Biochemist: The target is thioredoxin, a small redox protein, from the Fusarium incarnatum-equiseti species complex.
Its sequence: MTVIEIKDRAHYQDIINNNKVVIIDAWATWCGPCRFISPIFEQLSEREEFNKSGVVFAKVDVDQAEDVSQELGIRAMPTFISFYDGELQDKLQGADPNGLEKLVQEVTSKV
The starting minibinder: EDRDRDFLFSLDEARDFFERNARGFRFDDFKDMLRDRFGMDDRDGYYEFESEKDLLRAIRFFIRLARQ

The predicted pose of the binder on its target:
Amino acid sequence: MTVIEIKDRAHYQDIINNNKVVIIDAWATWCGPCRFISPIFEQLSEREEFNKSGVVFAKVDVDQAEDVSQELGIRAMPTFISFYDGELQDKLQGADPNGLEKLVQEVTSKV
Amino acid sequence: EDRDRDFLFSLDEARDFFERNARGFRFDDFKDMLRDRFGMDDRDGYYEFESEKDLLRAIRFFIRLARQ
Repeated sequence: MTVIEIKDRAHYQDIINNNKVVIIDAWATWCGPCRFISPIFEQLSEREEFNKSGVVFAKVDVDQAEDVSQELGIRAMPTFISFYDGELQDKLQGADPNGLEKLVQEVTSKV
Repeated sequence: EDRDRDFLFSLDEARDFFERNARGFRFDDFKDMLRDRFGMDDRDGYYEFESEKDLLRAIRFFIRLARQ
């Protein structure tokens, strides 16, 4: 499964409003720890227990989509944000693989 | 290739680049942001960025946060 690249604010709004669960990886090219954990995020998206209808894994480059970065209040990276039914549920800051898996498990269990 | 040699910035090089691109801001605050918010500390007096463009992007992000 491919992690969806969020392009701008309109795309971000469309994703969170049309999918039951969305998990977003906020990252930047210059962020070393981001590059370490992003493959792990993609691997999680491919696991059968998390690859469910109505669950979307997405990423946003904070330099390419500054409007989304500002709306999400990104002040540290990597940051992972989960949404349920269009509402922010949880946020994890830092390259923490175990914490990331827990965040994904908790929000995807709602579908 | 460019990533092996052109991507190491000494503290002096990073400071000089920062001062040209972030007038009115402190390099030490930028260093603190990199370490504390992004887990990016210098390694033996050098920072690793894939390019000058990436270093500039990091500086621009710092400026955006500092203005909030």
Where is the site?

Structural biologist: It spans the target's Thr29 to Arg35, Val62 to Gln70, and the loop from Ile74 to Met77. All structures and outcomes here are computed predictions, judged at the interface, rather than measurements.

Biochemist: The first trial is R37Y+E50G+R64S. Binder Arg37 hydrogen-bonds to the backbone of target Arg75, while Glu50 and Arg64 form salt bridges with target Arg35 and Glu66. How does it rate?

Structural biologist: Harmful, most likely. Tyr37 still rests on target Ala76, but that hydrogen bond and both bridges disappear. Any of these losses could contribute.

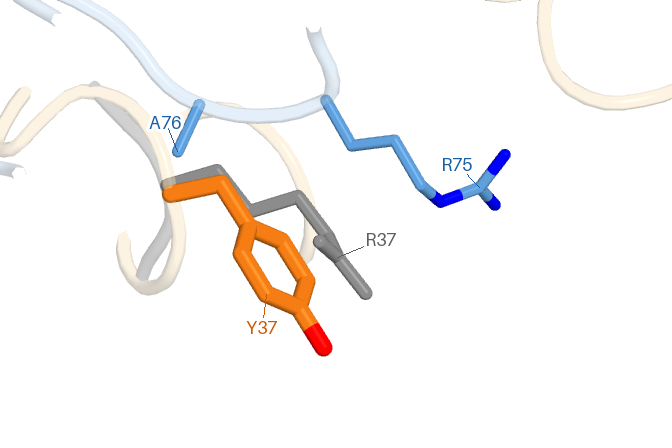
R37Y beside target Arg75 and Ala76, with the old side chain gray, the new orange and target residues blue. Throughout, dashed lines are the polar contacts of just the one model drawn; some don't hold up in repeat predictions, and the text doesn't count them.

Biochemist: In F9W+E19D+R57K, only Arg57 had steady contacts, hydrogen-bonding to target Thr29 and touching Asp63. Is binding diminished?

Structural biologist: No, it is predicted to improve, so this becomes the template, the design later swaps build on. Lys57 lies against target Trp30 and Asp63, while Trp9 and Asp19 stay off the interface. Lysine may fit better, but no swap is isolated.

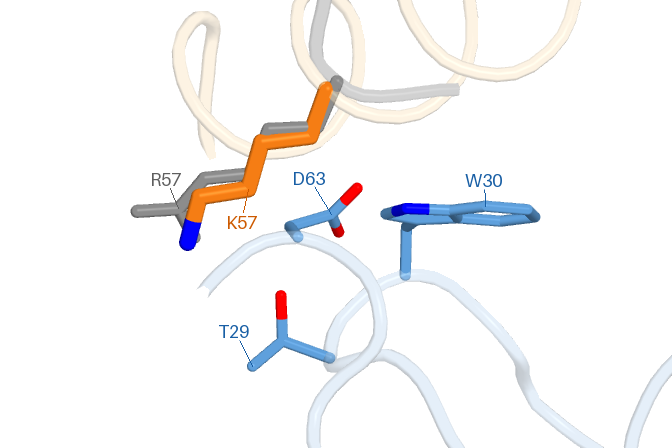
R57K with target Thr29, Trp30 and Asp63.

Biochemist: Rank L34I+E50L+A58S against the template. Leu34 grazes target Trp30, Glu50 now only brushes Arg35, and Ala58 sits against Trp30.

Structural biologist: The template is predicted to bind far more strongly. Leu50 and Ser58 touch Trp30 and Ile34 skims it, but binder Phe49 loses the ring. Perhaps the pocket around that tryptophan is distorted.

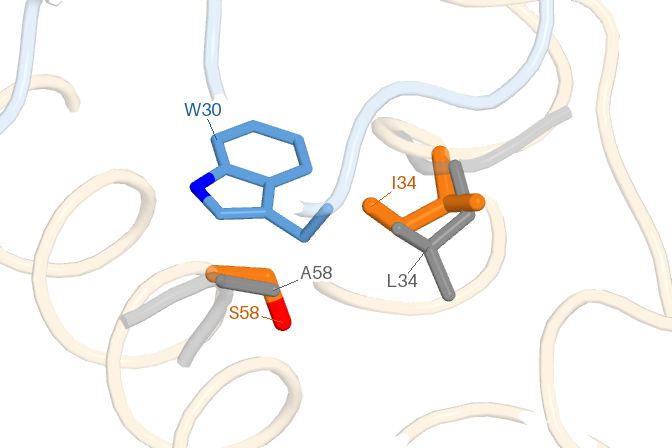
A58S and L34I around target Trp30.

Biochemist: Suppose we introduce R37E+F61Y+R64E. Arg37 lies on target Arg75 and Ala76, Phe61 on Trp30, Val62, Ile74 and Met77, and Arg64 pairs with Asp63 and Glu66.

Structural biologist: Binding would probably weaken greatly. Glu37 gains a salt bridge to target Arg75 and Tyr61 hydrogen-bonds to the target backbone, but Glu64 loses contact and binder Gln68 releases Arg75. Repulsion between Glu64 and the acidic patch is one plausible cause.

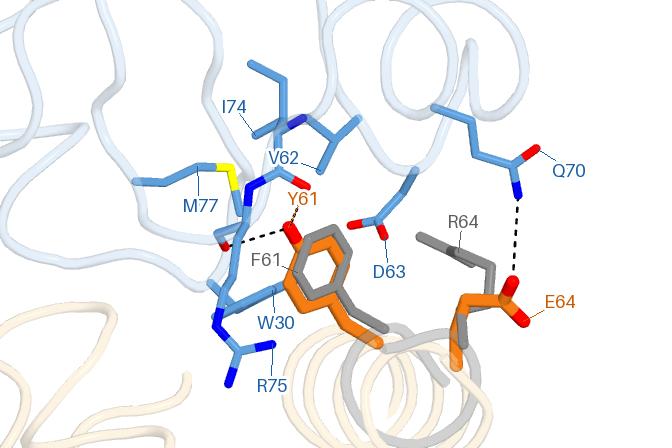
F61Y and R64E near target Trp30, Val62, Asp63, Ile74 and Arg75.

Biochemist: How do you rate F61L alone, replacing that ring among the target's hydrophobic residues?

Structural biologist: Neutral, most likely. Leu61 keeps only target Trp30, which suggests the ring's wider contacts are dispensable here.

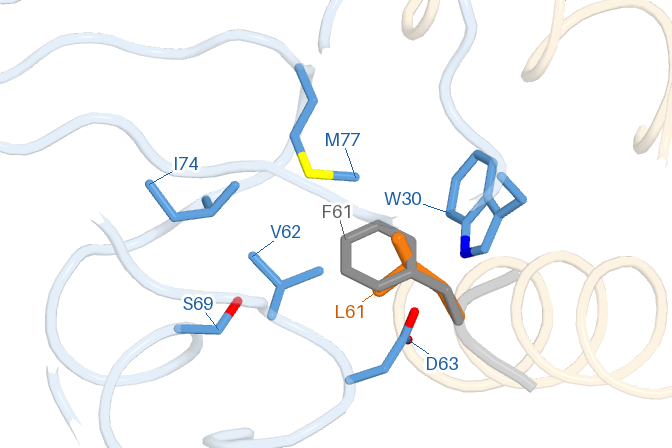
F61L with target Trp30, Val62, Ile74 and Met77.

Biochemist: Gln68 hydrogen-bonds to target Arg75. Does Q68R diminish binding?

Structural biologist: Yes, in the prediction. Arg68 hardly reaches Arg75, and the hydrogen bond goes. The like charges probably repel.

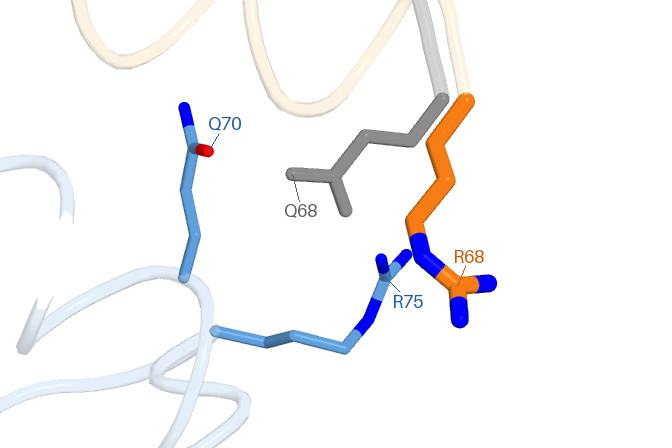
Q68R near target Gln70 and Arg75.

Biochemist: How does L34Y+G39A+F49H rank? Leu34 and Gly39 graze target Trp30 and Pro33 respectively, and Phe49 rests on Trp30.

Structural biologist: Far below the template in predicted binding. The variant finds no reliable placement, so I cannot describe its contacts or single out a swap.

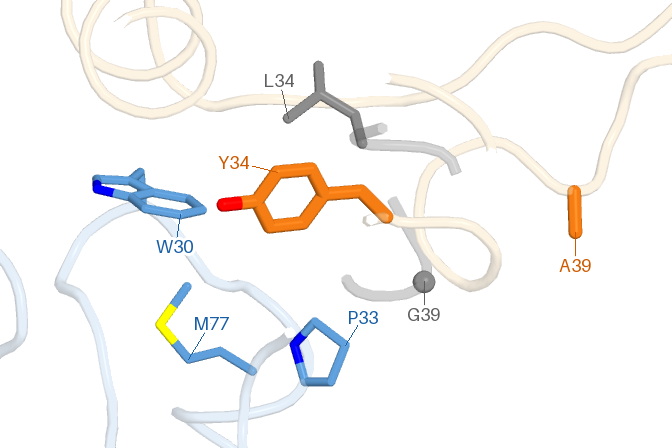
L34Y and G39A with target Trp30, Pro33 and Met77.

Biochemist: What would F38L+D54T+F61Y do? Phe38 contacts target Trp30, Ala76 and Met77, Asp54 hydrogen-bonds to Thr29, and Phe61 lies between Trp30 and Ile74.

Structural biologist: It would probably weaken binding. Leu38 trades Ala76 for target Cys31, Tyr61 bonds to Ile74's backbone, and Thr54 loses Thr29. Threonine may be too short, though the swaps cannot be separated.

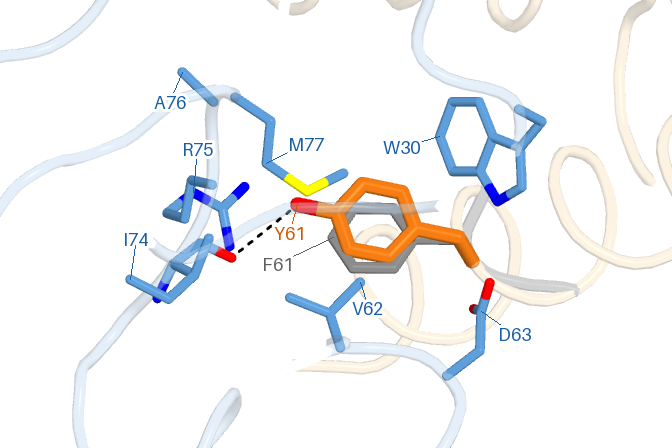
F61Y with target Trp30, Val62, Ile74 and Met77.

Biochemist: Rate F38M, at that same spot against target Trp30, Ala76 and Met77.

Structural biologist: Beneficial, most likely, and it becomes the template. Met38 keeps those partners, and binder Arg64 gains a hydrogen bond to target Val62's backbone. Flexible methionine may settle into this hydrophobic patch better than a rigid ring.

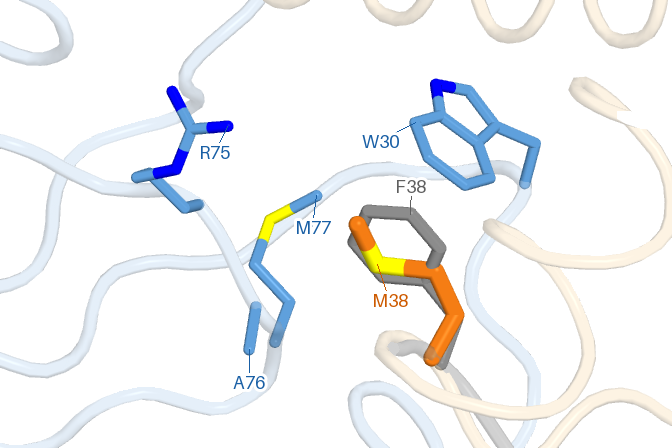
F38M with target Trp30, Ala76 and Met77.

Biochemist: Is binding diminished by R5E+R26S+R37D? Arg5 and Arg26 have no steady target contacts, while Arg37 lies against target Arg75 and Ala76.

Structural biologist: No, it looks essentially unchanged. Glu5 and Ser26 remain uninvolved. Asp37 keeps Ala76 and a backbone-to-backbone hydrogen bond with target Met77. Relief from repulsion may offset the lost packing against Arg75.

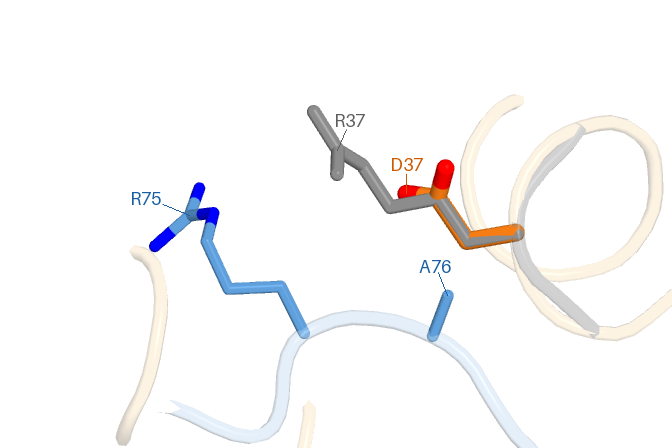
R37D with target Arg75 and Ala76.

Biochemist: Rank M40Q+K57E+F61L. All the old residues touch target Trp30, with Lys57 also meeting Asp63 and Phe61 its hydrophobic neighbors.

Structural biologist: The template appears far stronger, and the variant has no dependable modelled position. F61L was tolerated earlier, so I suspect lost hydrophobic cover at 40 or an acid facing Asp63.

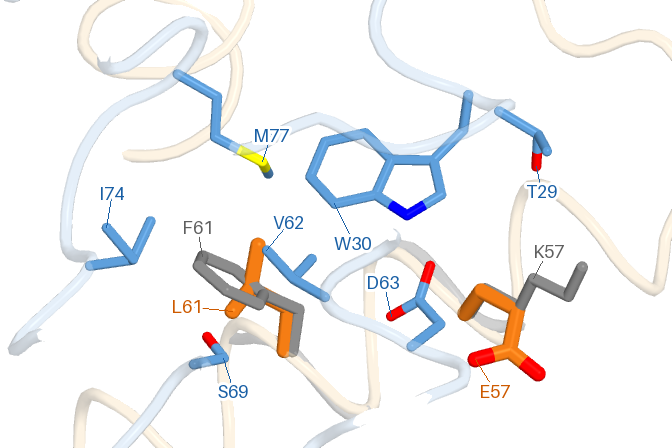
F61L and K57E, laid onto the earlier design's pose, near target Trp30, Val62 and Asp63.

Biochemist: Suppose L34F comes alone, where leucine just grazes target Trp30.

Structural biologist: Binding would probably fall sharply, although Phe34 now presses on Trp30 and binder Met40 reaches target Cys31. The contacts don't explain it. With isoleucine and tyrosine also in poor variants, leucine's shape may matter to the binder's own packing.

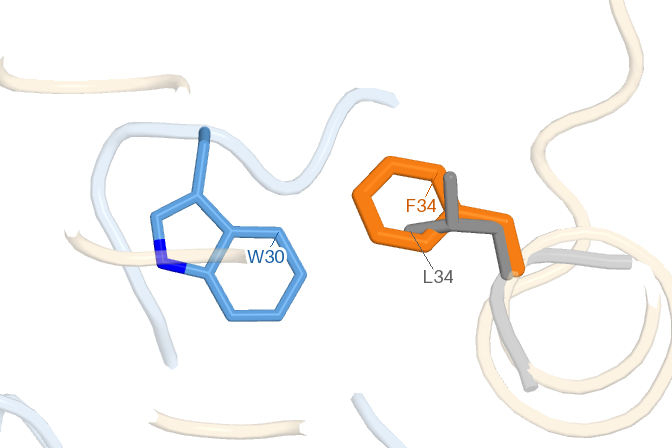
L34F beside target Trp30.

Biochemist: How does R37D rate by itself, replacing the arginine against target Arg75 and Ala76?

Structural biologist: Probably neutral. Ala76 and the Met77 backbone bond remain, while binder Gln68 lets go of Arg75. Positive charge seems unnecessary at 37.

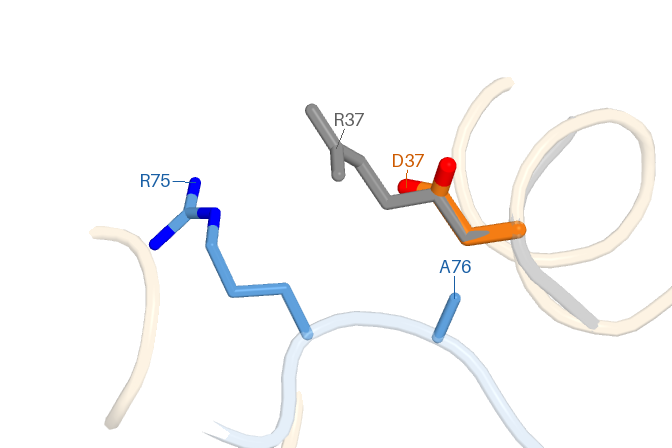
R37D alone, with target Arg75 and Ala76.

Biochemist: Asp54 hydrogen-bonds to target Thr29 and packs against it and Trp30. Does D54E diminish binding?

Structural biologist: No, predicted binding holds. Glu54 gives up the packing but keeps the hydrogen bond and adds one to Trp30's backbone. Either acid apparently serves.

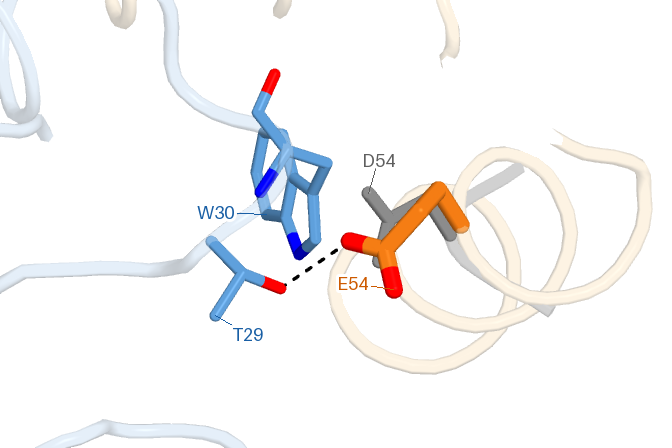
D54E with target Thr29 and Trp30.

Biochemist: Rank D6L, at a loop position without steady target contact.

Structural biologist: It looks equivalent to the template. Leu6 also stays clear of the target, which probably explains that.

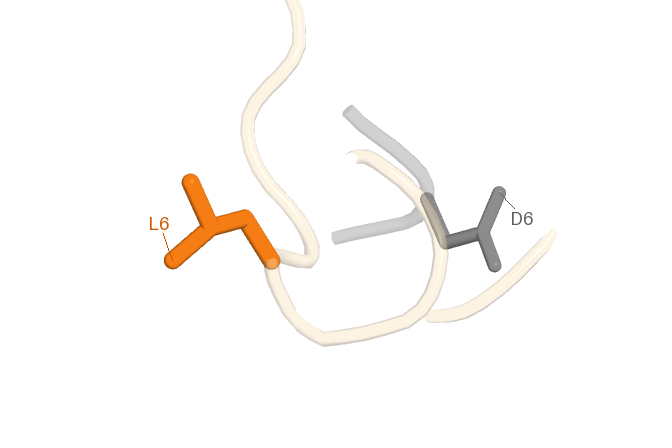
D6L, with the old binder laid onto the new pose and no target residue close enough to draw.

Biochemist: What would R37I do in place of the arginine on target Arg75 and Ala76?

Structural biologist: Binding would probably weaken greatly. Ile37 keeps the Met77 backbone bond but loses both those partners, and binder Arg64 loses its bond to target Val62. Isoleucine branches next to the backbone, which may sit badly in this helix.

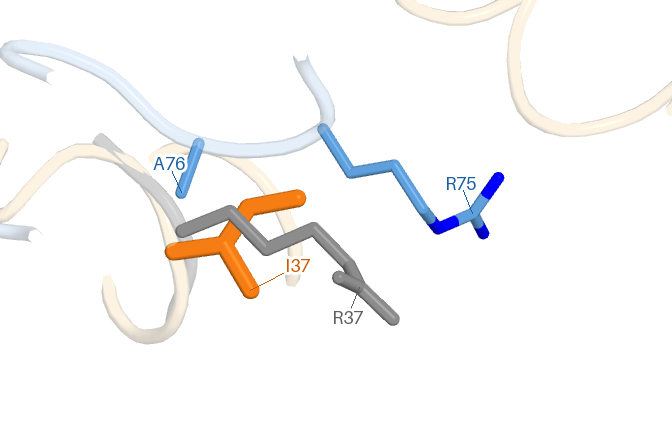
R37I with target Arg75 and Ala76.

Biochemist: And how do you rate R37L, replacing the same arginine?

Structural biologist: Most likely neutral. Leu37 retains target Arg75, Ala76 and the backbone bond, though binder Gln68 releases Arg75. That suggests isoleucine's problem is shape rather than hydrophobicity.

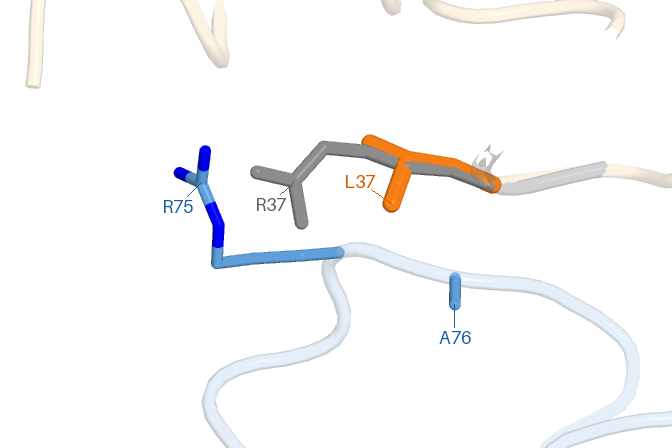
R37L with target Arg75 and Ala76.

Biochemist: Met33 on the binder lightly touches target Trp30. Does M33L diminish binding?

Structural biologist: No, it is predicted to stay about level. Leu33 brushes target Arg75 instead, and binder Arg37 stops packing there. This position seems peripheral.

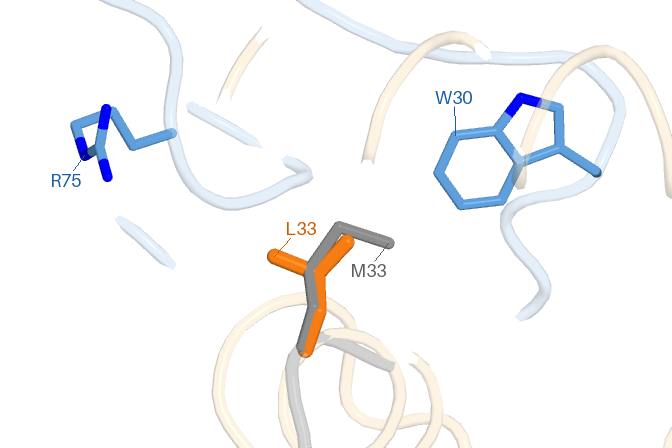
M33L near target Trp30 and Arg75.

Biochemist: Which design is best overall?

Structural biologist: The one carrying F9W+E19D+R57K+F38M, with a confidently modelled interface and far better predicted binding than the start.
Its sequence: EDRDRDFLWSLDEARDFFDRNARGFRFDDFKDMLRDRMGMDDRDGYYEFESEKDLLKAIRFFIRLARQ

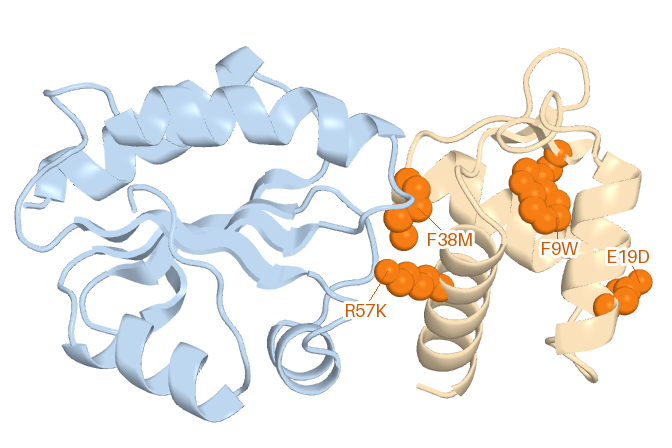
The final complex, with the target pale blue, the binder pale orange and side chains differing from the start as orange spheres.

Biochemist: So what does this target want?

Structural biologist: The predictions favor enclosing target Trp30 with the binder's Met38, Met40, Phe49, Ala58 and Phe61, with Leu34 kept alongside. Methionine is preferred to phenylalanine at 38, and leucine suffices at 61. Around that core, they favor an acid at 54 for target Thr29, and Lys57 and Arg64 facing the acidic Asp63 and Glu66. Position 37 bonds to target Met77 through its backbone and accepts arginine, aspartate or leucine, all of which reach Ala76.

They disfavor Phe34, Ile37 and Arg68, where glutamine does better. Acids at 57 or 64 and more polar residues around Trp30 also look risky, though that evidence comes only from combined swaps.